Biochemist: The target is Msp_0403, a Methanosphaera protein: MQCGLLTEKEGNLLLKIARDNIRCYLENKDYQIPEDIPSIFREKLGVFVTLNINNNLRGCIGYPEPYKPLIDAVLDVSIAAAVNDPRFMPLTLDEFQNITIEISVLTKPTKVIVKDYNEYLDKLEVGVDGLIIESDYNRGLLLPQVPIEQNWDIEEFLENLCYKAGLASDAWMSATTDIFKFQAQIFQE

The starting minibinder has 65 residues: DEKEFEEEFFKELKKEYLKALKENKGKDEYRFSFKVEGKEFIARVDNGEVDIWEKDSSLAIFGLG

Here is the predicted structure of the unmutated complex.
Amino acid sequence: MQCGLLTEKEGNLLLKIARDNIRCYLENKDYQIPEDIPSIFREKLGVFVTLNINNNLRGCIGYPEPYKPLIDAVLDVSIAAAVNDPRFMPLTLDEFQNITIEISVLTKPTKVIVKDYNEYLDKLEVGVDGLIIESDYNRGLLLPQVPIEQNWDIEEFLENLCYKAGLASDAWMSATTDIFKFQAQIFQE
Amino acid sequence: DEKEFEEEFFKELKKEYLKALKENKGKDEYRFSFKVEGKEFIARVDNGEVDIWEKDSSLAIFGLG
Repeated sequence: MQCGLLTEKEGNLLLKIARDNIRCYLENKDYQIPEDIPSIFREKLGVFVTLNINNNLRGCIGYPEPYKPLIDAVLDVSIAAAVNDPRFMPLTLDEFQNITIEISVLTKPTKVIVKDYNEYLDKLEVGVDGLIIESDYNRGLLLPQVPIEQNWDIEEFLENLCYKAGLASDAWMSATTDIFKFQAQIFQE
Repeated sequence: DEKEFEEEFFKELKKEYLKALKENKGKDEYRFSFKVEGKEFIARVDNGEVDIWEKDSSLAIFGLG
């Protein structure tokens, strides 16, 4: 699967949909999505919607995993970022005039199959892959940009992924641990 | 329905997040959990970022960046 499933035009359409959806919600009006949306919008993909005001975070909610079709997820999380982020009061119409919107679309995670854990070091790429770890009842996710921001190598990335999941730092080495990788595509107003 | 679940989800998240902030004042990293309709969710806070997943399932996970 090729990273970057959406075109720039498709990304710009998502941004417009998110903005119009938020506006209609704040104005207590029904919103109807455009007719003939791209077929990729019906694929189940992870997504985050981020709202900023003057380069400061104002809300950010997402479905990191492909729970529902991209279009439905964007409709949900655009409203949630505006009014349901517990770190902020609900967005007002005055504030809405000053927001900028960013949408991050995550590719479907694929399981990384290894014969032994040393293969992860060659199959995963810092700065390209986001990771999910799953072991019994513990789960963790780190976005592709995180190890770049932290200056981690691949082993540090895996150790911190384990920590994120509430696991021992070497849990990624266990045969009972599943690791998945994905990529992210970012669109900004 | 799905919208009723989401409303209760964010209500419980807000309640438990605010409680966890008070209990963990001064800490950069901590966890809390909450239940919605019998499902348990785990939240990890790391320098103001929040990641949330369902403990026993592959259901959608919310993240607060």

Where do they meet?

Structural biologist: All structures and binding outcomes here are computed, not measured. The binder's last strand pairs with the target's, Gly63 and Gly65 making backbone hydrogen bonds to target Gly62 and Cys60. Its first helix lies against target Ala80, Asn84, Pro86 and Arg87, while its Glu2, Glu6 and Asp51 form salt bridges with target lysines. Each mutant is compared with the reference, the best design so far.

Biochemist: Does changing binder glycine 48 to threonine and serine 57 to glutamine sacrifice binding strength?

Structural biologist: No, predicted strength is preserved, and the reference stays. Gly48's backbone hydrogen bond to target Arg87 gives way to a light touch on target Gln150. Position 57 has no lasting contact either way.

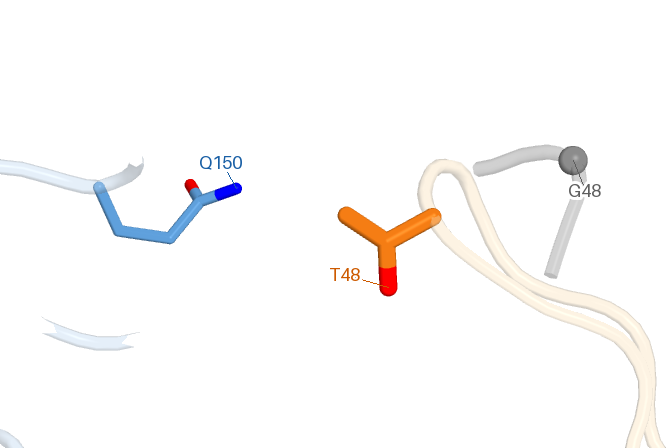
Glycine 48 to threonine near target Gln150, old binder overlaid on the new pose, with the old residue gray, the new orange and the target blue. Each close-up shows one of several predicted models, with close polar atoms joined by dashes; the text follows the consensus of the predictions, so the two can differ.

Biochemist: Is glutamate 29 to arginine an upgrade or a downgrade?

Structural biologist: Neither; it is a predicted sideways move and isn't kept. Both residues rest against target Tyr163, and arginine trades a hydrogen bond with that tyrosine for one with target Asn160.

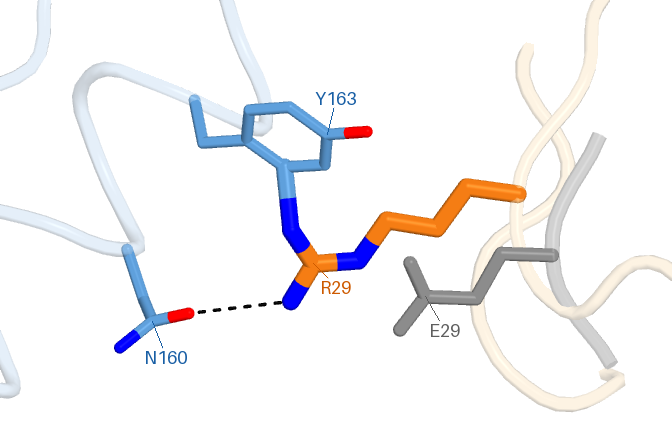
Glutamate 29 to arginine, with target Asn160 and Tyr163.

Biochemist: Is the aspartate 56 to lysine mutant predicted to bind more strongly?

Structural biologist: No, more weakly, and its placement is uncertain. Asp56, in a loop, only grazes target Tyr137, so the contacts don't explain the loss.

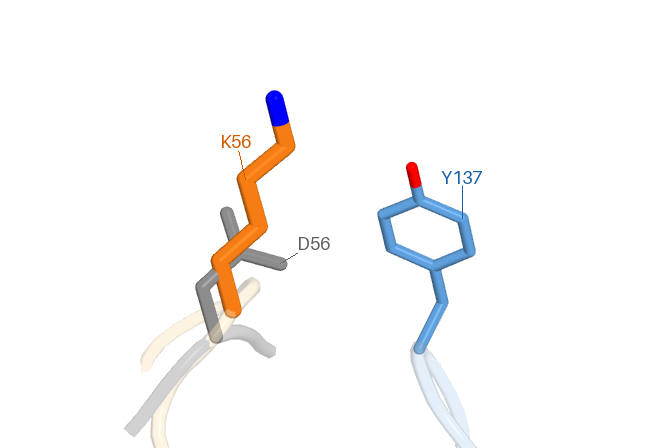
Aspartate 56 to lysine, with target Tyr137.

Biochemist: How would phenylalanine 10 to isoleucine plus leucine 64 to phenylalanine change the interaction?

Structural biologist: They are expected to weaken it, leaving no reliable pose. In the reference, helical Phe10 covers target Ala80 and Asn84, while Leu64 fits against target Ile61, Asp85 and Pro86. Both replacements are hydrophobic, so shape may matter at either site.

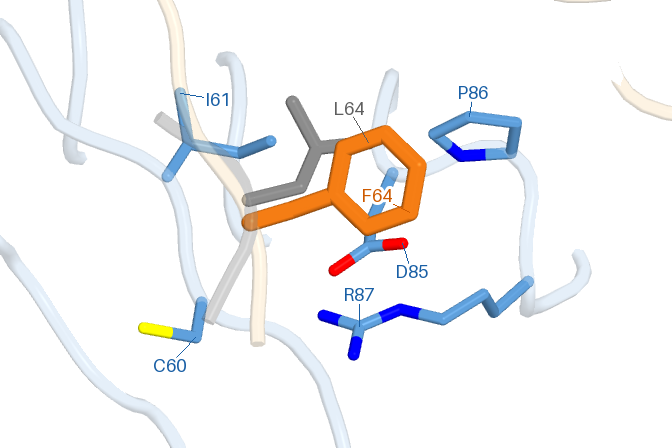
Leucine 64 to phenylalanine, with target Ile61, Asp85 and Pro86.

Biochemist: Does arginine 31 to alanine with tryptophan 53 to valine cost binding strength?

Structural biologist: Yes, predicted strength falls, and the binder can't be placed confidently. Arg31 only brushes the target around Lys164, whereas Trp53 lies against target Arg139. Losing that broad ring is a plausible cause, though the mutations aren't separated.

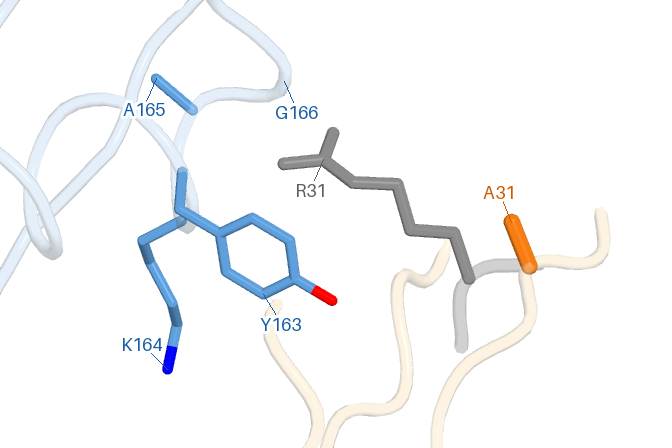
Arginine 31 to alanine, with target Lys164, Ala165 and Gly166.

Biochemist: Is phenylalanine 10 to histidine with glycine 63 to asparagine a step up or down?

Structural biologist: A predicted step down, without a dependable pose. Histidine is a more polar partner for target Ala80, and a side chain at 63 might crowd the pairing with target Gly62. Either could contribute.

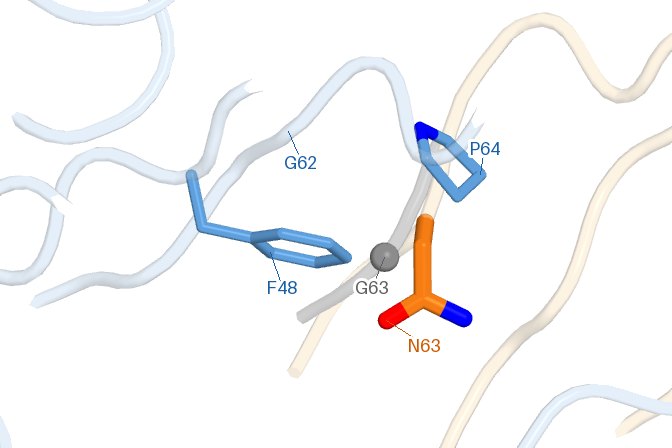
Glycine 63 to asparagine, with target Phe48, Gly62 and Pro64.

Biochemist: Is aspartate 51 to lysine with alanine 60 to phenylalanine expected to tighten binding?

Structural biologist: No, predicted binding is far weaker, and the pose is unclear. Asp51 forms a salt bridge with target Lys164, which lysine would presumably repel. Ala60 only skims target Tyr67, and this pair can't reveal what a ring there does alone.

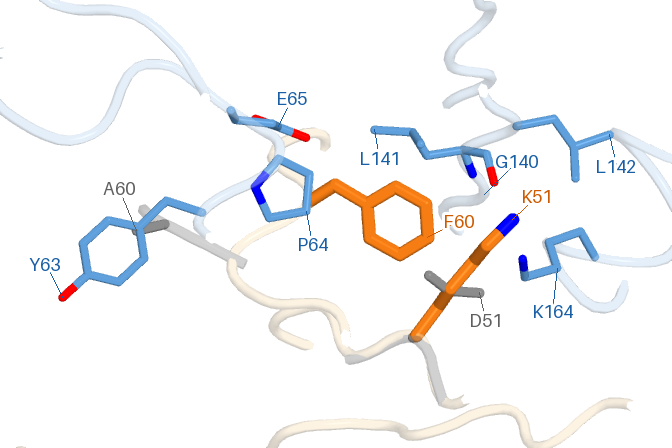
Aspartate 51 to lysine and alanine 60 to phenylalanine, overlaid on the earlier pose, with target Pro64, Leu141 and Lys164.

Biochemist: How would phenylalanine 62 to leucine affect the interaction?

Structural biologist: It strengthens the modelled interaction, and this mutant becomes the reference. Both side chains sit against target Ile61 and Tyr63. The smaller leucine may fit the paired strands more comfortably, but unchanged partners leave the reason open.

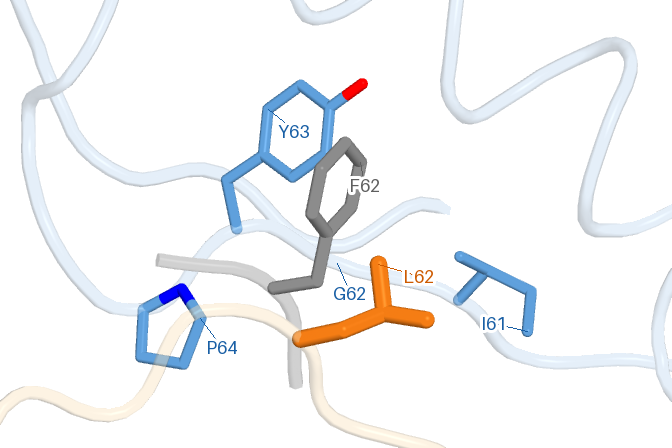
Phenylalanine 62 to leucine, with target Ile61 and Tyr63.

Biochemist: Does lysine 14 to alanine sacrifice strength?

Structural biologist: Yes, computed binding weakens. Lys14 reaches from the helix to lean on target Pro86, which alanine hardly reaches. Lysine's long hydrocarbon stem probably supplies useful packing against the proline ring.

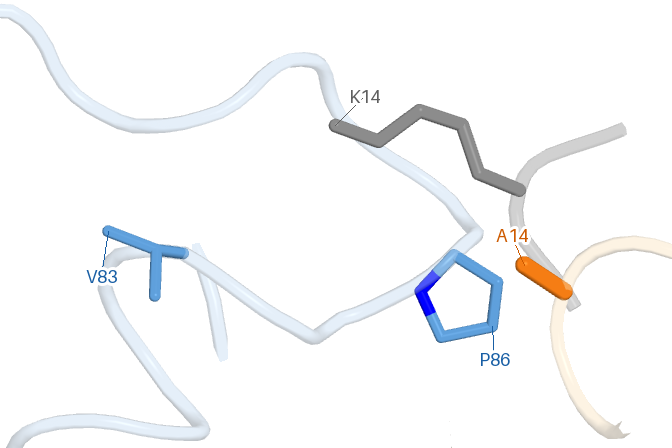
Lysine 14 to alanine, with target Val83 and Pro86.

Biochemist: Is glutamate 49 to histidine an upgrade or a downgrade?

Structural biologist: Neither, by prediction, so the reference stands. This strand position exchanges a faint contact with target Arg87 for one with target Glu149, suggesting a peripheral role.

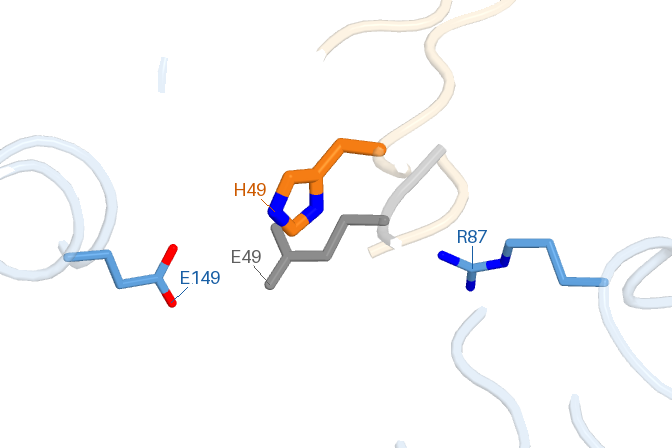
Glutamate 49 to histidine, with target Arg87 and Glu149.

Biochemist: Is the serine 58 to phenylalanine mutant predicted to bind more strongly?

Structural biologist: No, it appears weaker. Ser58, on the last strand, meets target Arg139, and the ring also reaches target Glu134 and Asp136. Covering charged groups with a hydrophobic ring may cost more than the packing returns.

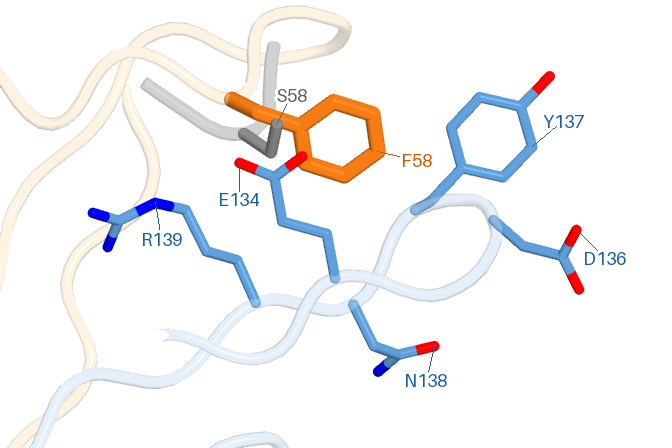
Serine 58 to phenylalanine, old binder overlaid on the new pose, with target Glu134, Asp136 and Arg139.

Biochemist: What would glutamate 2 to aspartate plus glycine 65 to phenylalanine do?

Structural biologist: They weaken predicted binding. The shorter Asp2 loses the salt bridge to target Lys68. Phe65 gains packing against target Phe48 and Leu141 and keeps the backbone bond to Arg87, but loses the one to Cys60. Either loss might outweigh the gain.

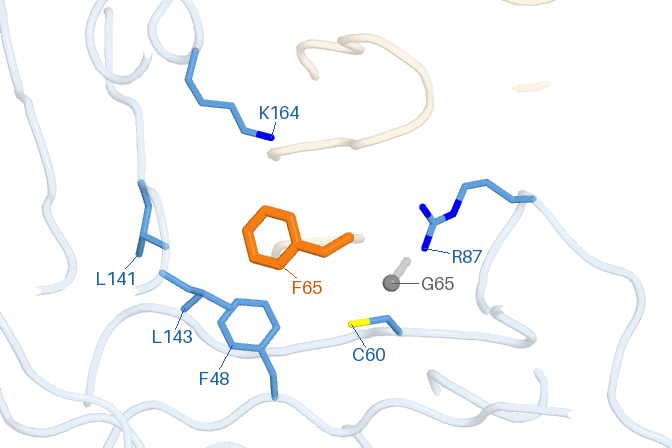
Glycine 65 to phenylalanine, with target Phe48, Cys60, Arg87 and Leu141.

Biochemist: Does phenylalanine 10 to arginine with glycine 63 to phenylalanine give up strength?

Structural biologist: Yes, a great deal in the prediction, and no trustworthy pose emerges. Arginine brings charge where Phe10 covers target Ala80, and a ring at 63 could obstruct pairing with target Gly62. Their shares are unknown.

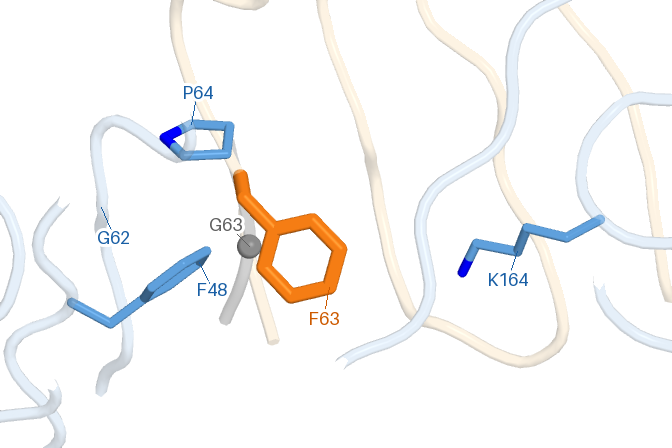
Glycine 63 to phenylalanine, with target Phe48, Gly62 and Pro64.

Biochemist: Is glutamate 29 to arginine with alanine 60 to phenylalanine an upgrade or a downgrade?

Structural biologist: A predicted upgrade, and both enter the reference. Ala60 only grazes target Pro64 and Glu65; Phe60 settles against them and target Arg139, Gly140 and Leu141, adding a backbone hydrogen bond to Glu65. Arg29 meets target Tyr163, where Glu29 by now has no stable contact, and binder Arg44 gains a bond to target Arg139's backbone. Since Arg29 alone is neutral on the starting design, Phe60 may contribute more, which would also implicate Lys51 in its earlier pairing. The backgrounds differ, however.

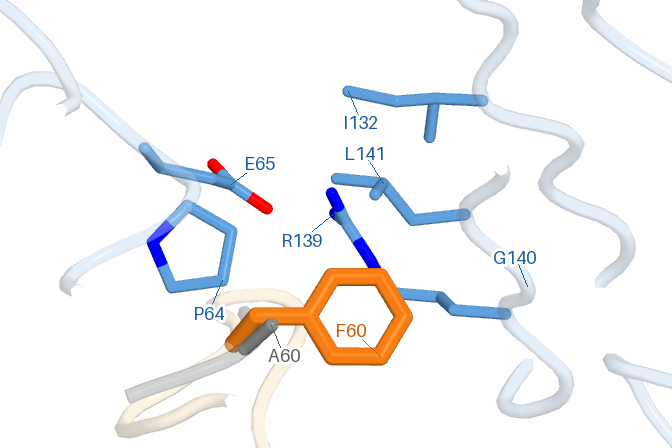
Alanine 60 to phenylalanine, old binder overlaid on the new pose, with target Pro64, Glu65 and Leu141.

Biochemist: Is glutamate 49 to alanine with leucine 64 to isoleucine predicted to give stronger binding?

Structural biologist: Yes, it appears stronger and becomes the reference. Ile64 keeps target Ile61 and Pro86 and adds Arg87, while Ala49 drops faint contacts with target Arg87 and Lys164. Binder Leu13, Leu59 and Phe60 lose target Pro86, Glu65 and Arg139, respectively. Isoleucine's branching suits a strand and may help, but neither mutation is isolated.

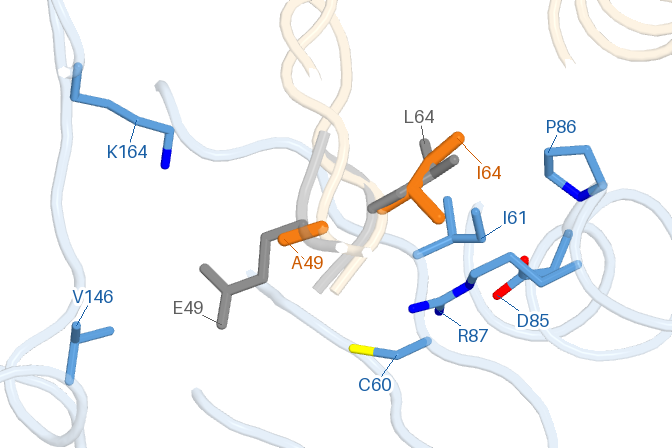
Leucine 64 to isoleucine and glutamate 49 to alanine, with target Ile61, Pro86, Arg87 and Lys164.

Biochemist: Which design comes out best?

Structural biologist: That one, carrying Arg29, Ala49, Phe60, Leu62 and Ile64. Its predicted binding is far better than the start's, with a confidently modelled interface: DEKEFEEEFFKELKKEYLKALKENKGKDRYRFSFKVEGKEFIARVDNGAVDIWEKDSSLFILGIG

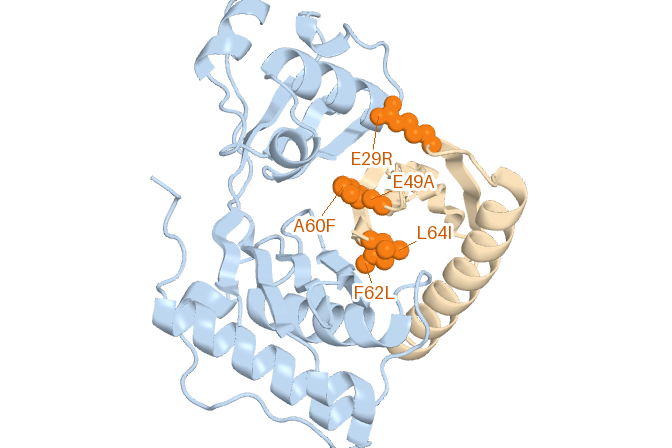
The final complex, target pale blue and binder pale orange, with side chains that differ from the start as orange spheres.

Biochemist: What does this target want from a binder?

Structural biologist: The predictions favor a strand paired with target Cys60 and Gly62 through binder glycines 65 and 63. Along it they favor an aromatic ring at 60 against target Pro64 and Leu141, and aliphatic side chains at 62 and 64 around target Ile61. From the helix, Phe10, Lys14 and Tyr17 offer rings or long chains to target Ala80, Pro86 and Arg87. Binder Asp51 supplies an acid for target Lys164, Trp53 a broad ring for target Arg139, and Arg29 and Arg44 add hydrogen bonds.

They disfavor alanine at binder position 14, lysine at 56 and phenylalanine at 58. Less certainly, since the evidence comes from paired mutations, they argue against replacing Phe10, shrinking Trp53, reversing Asp51's charge or adding bulk at 63 through 65.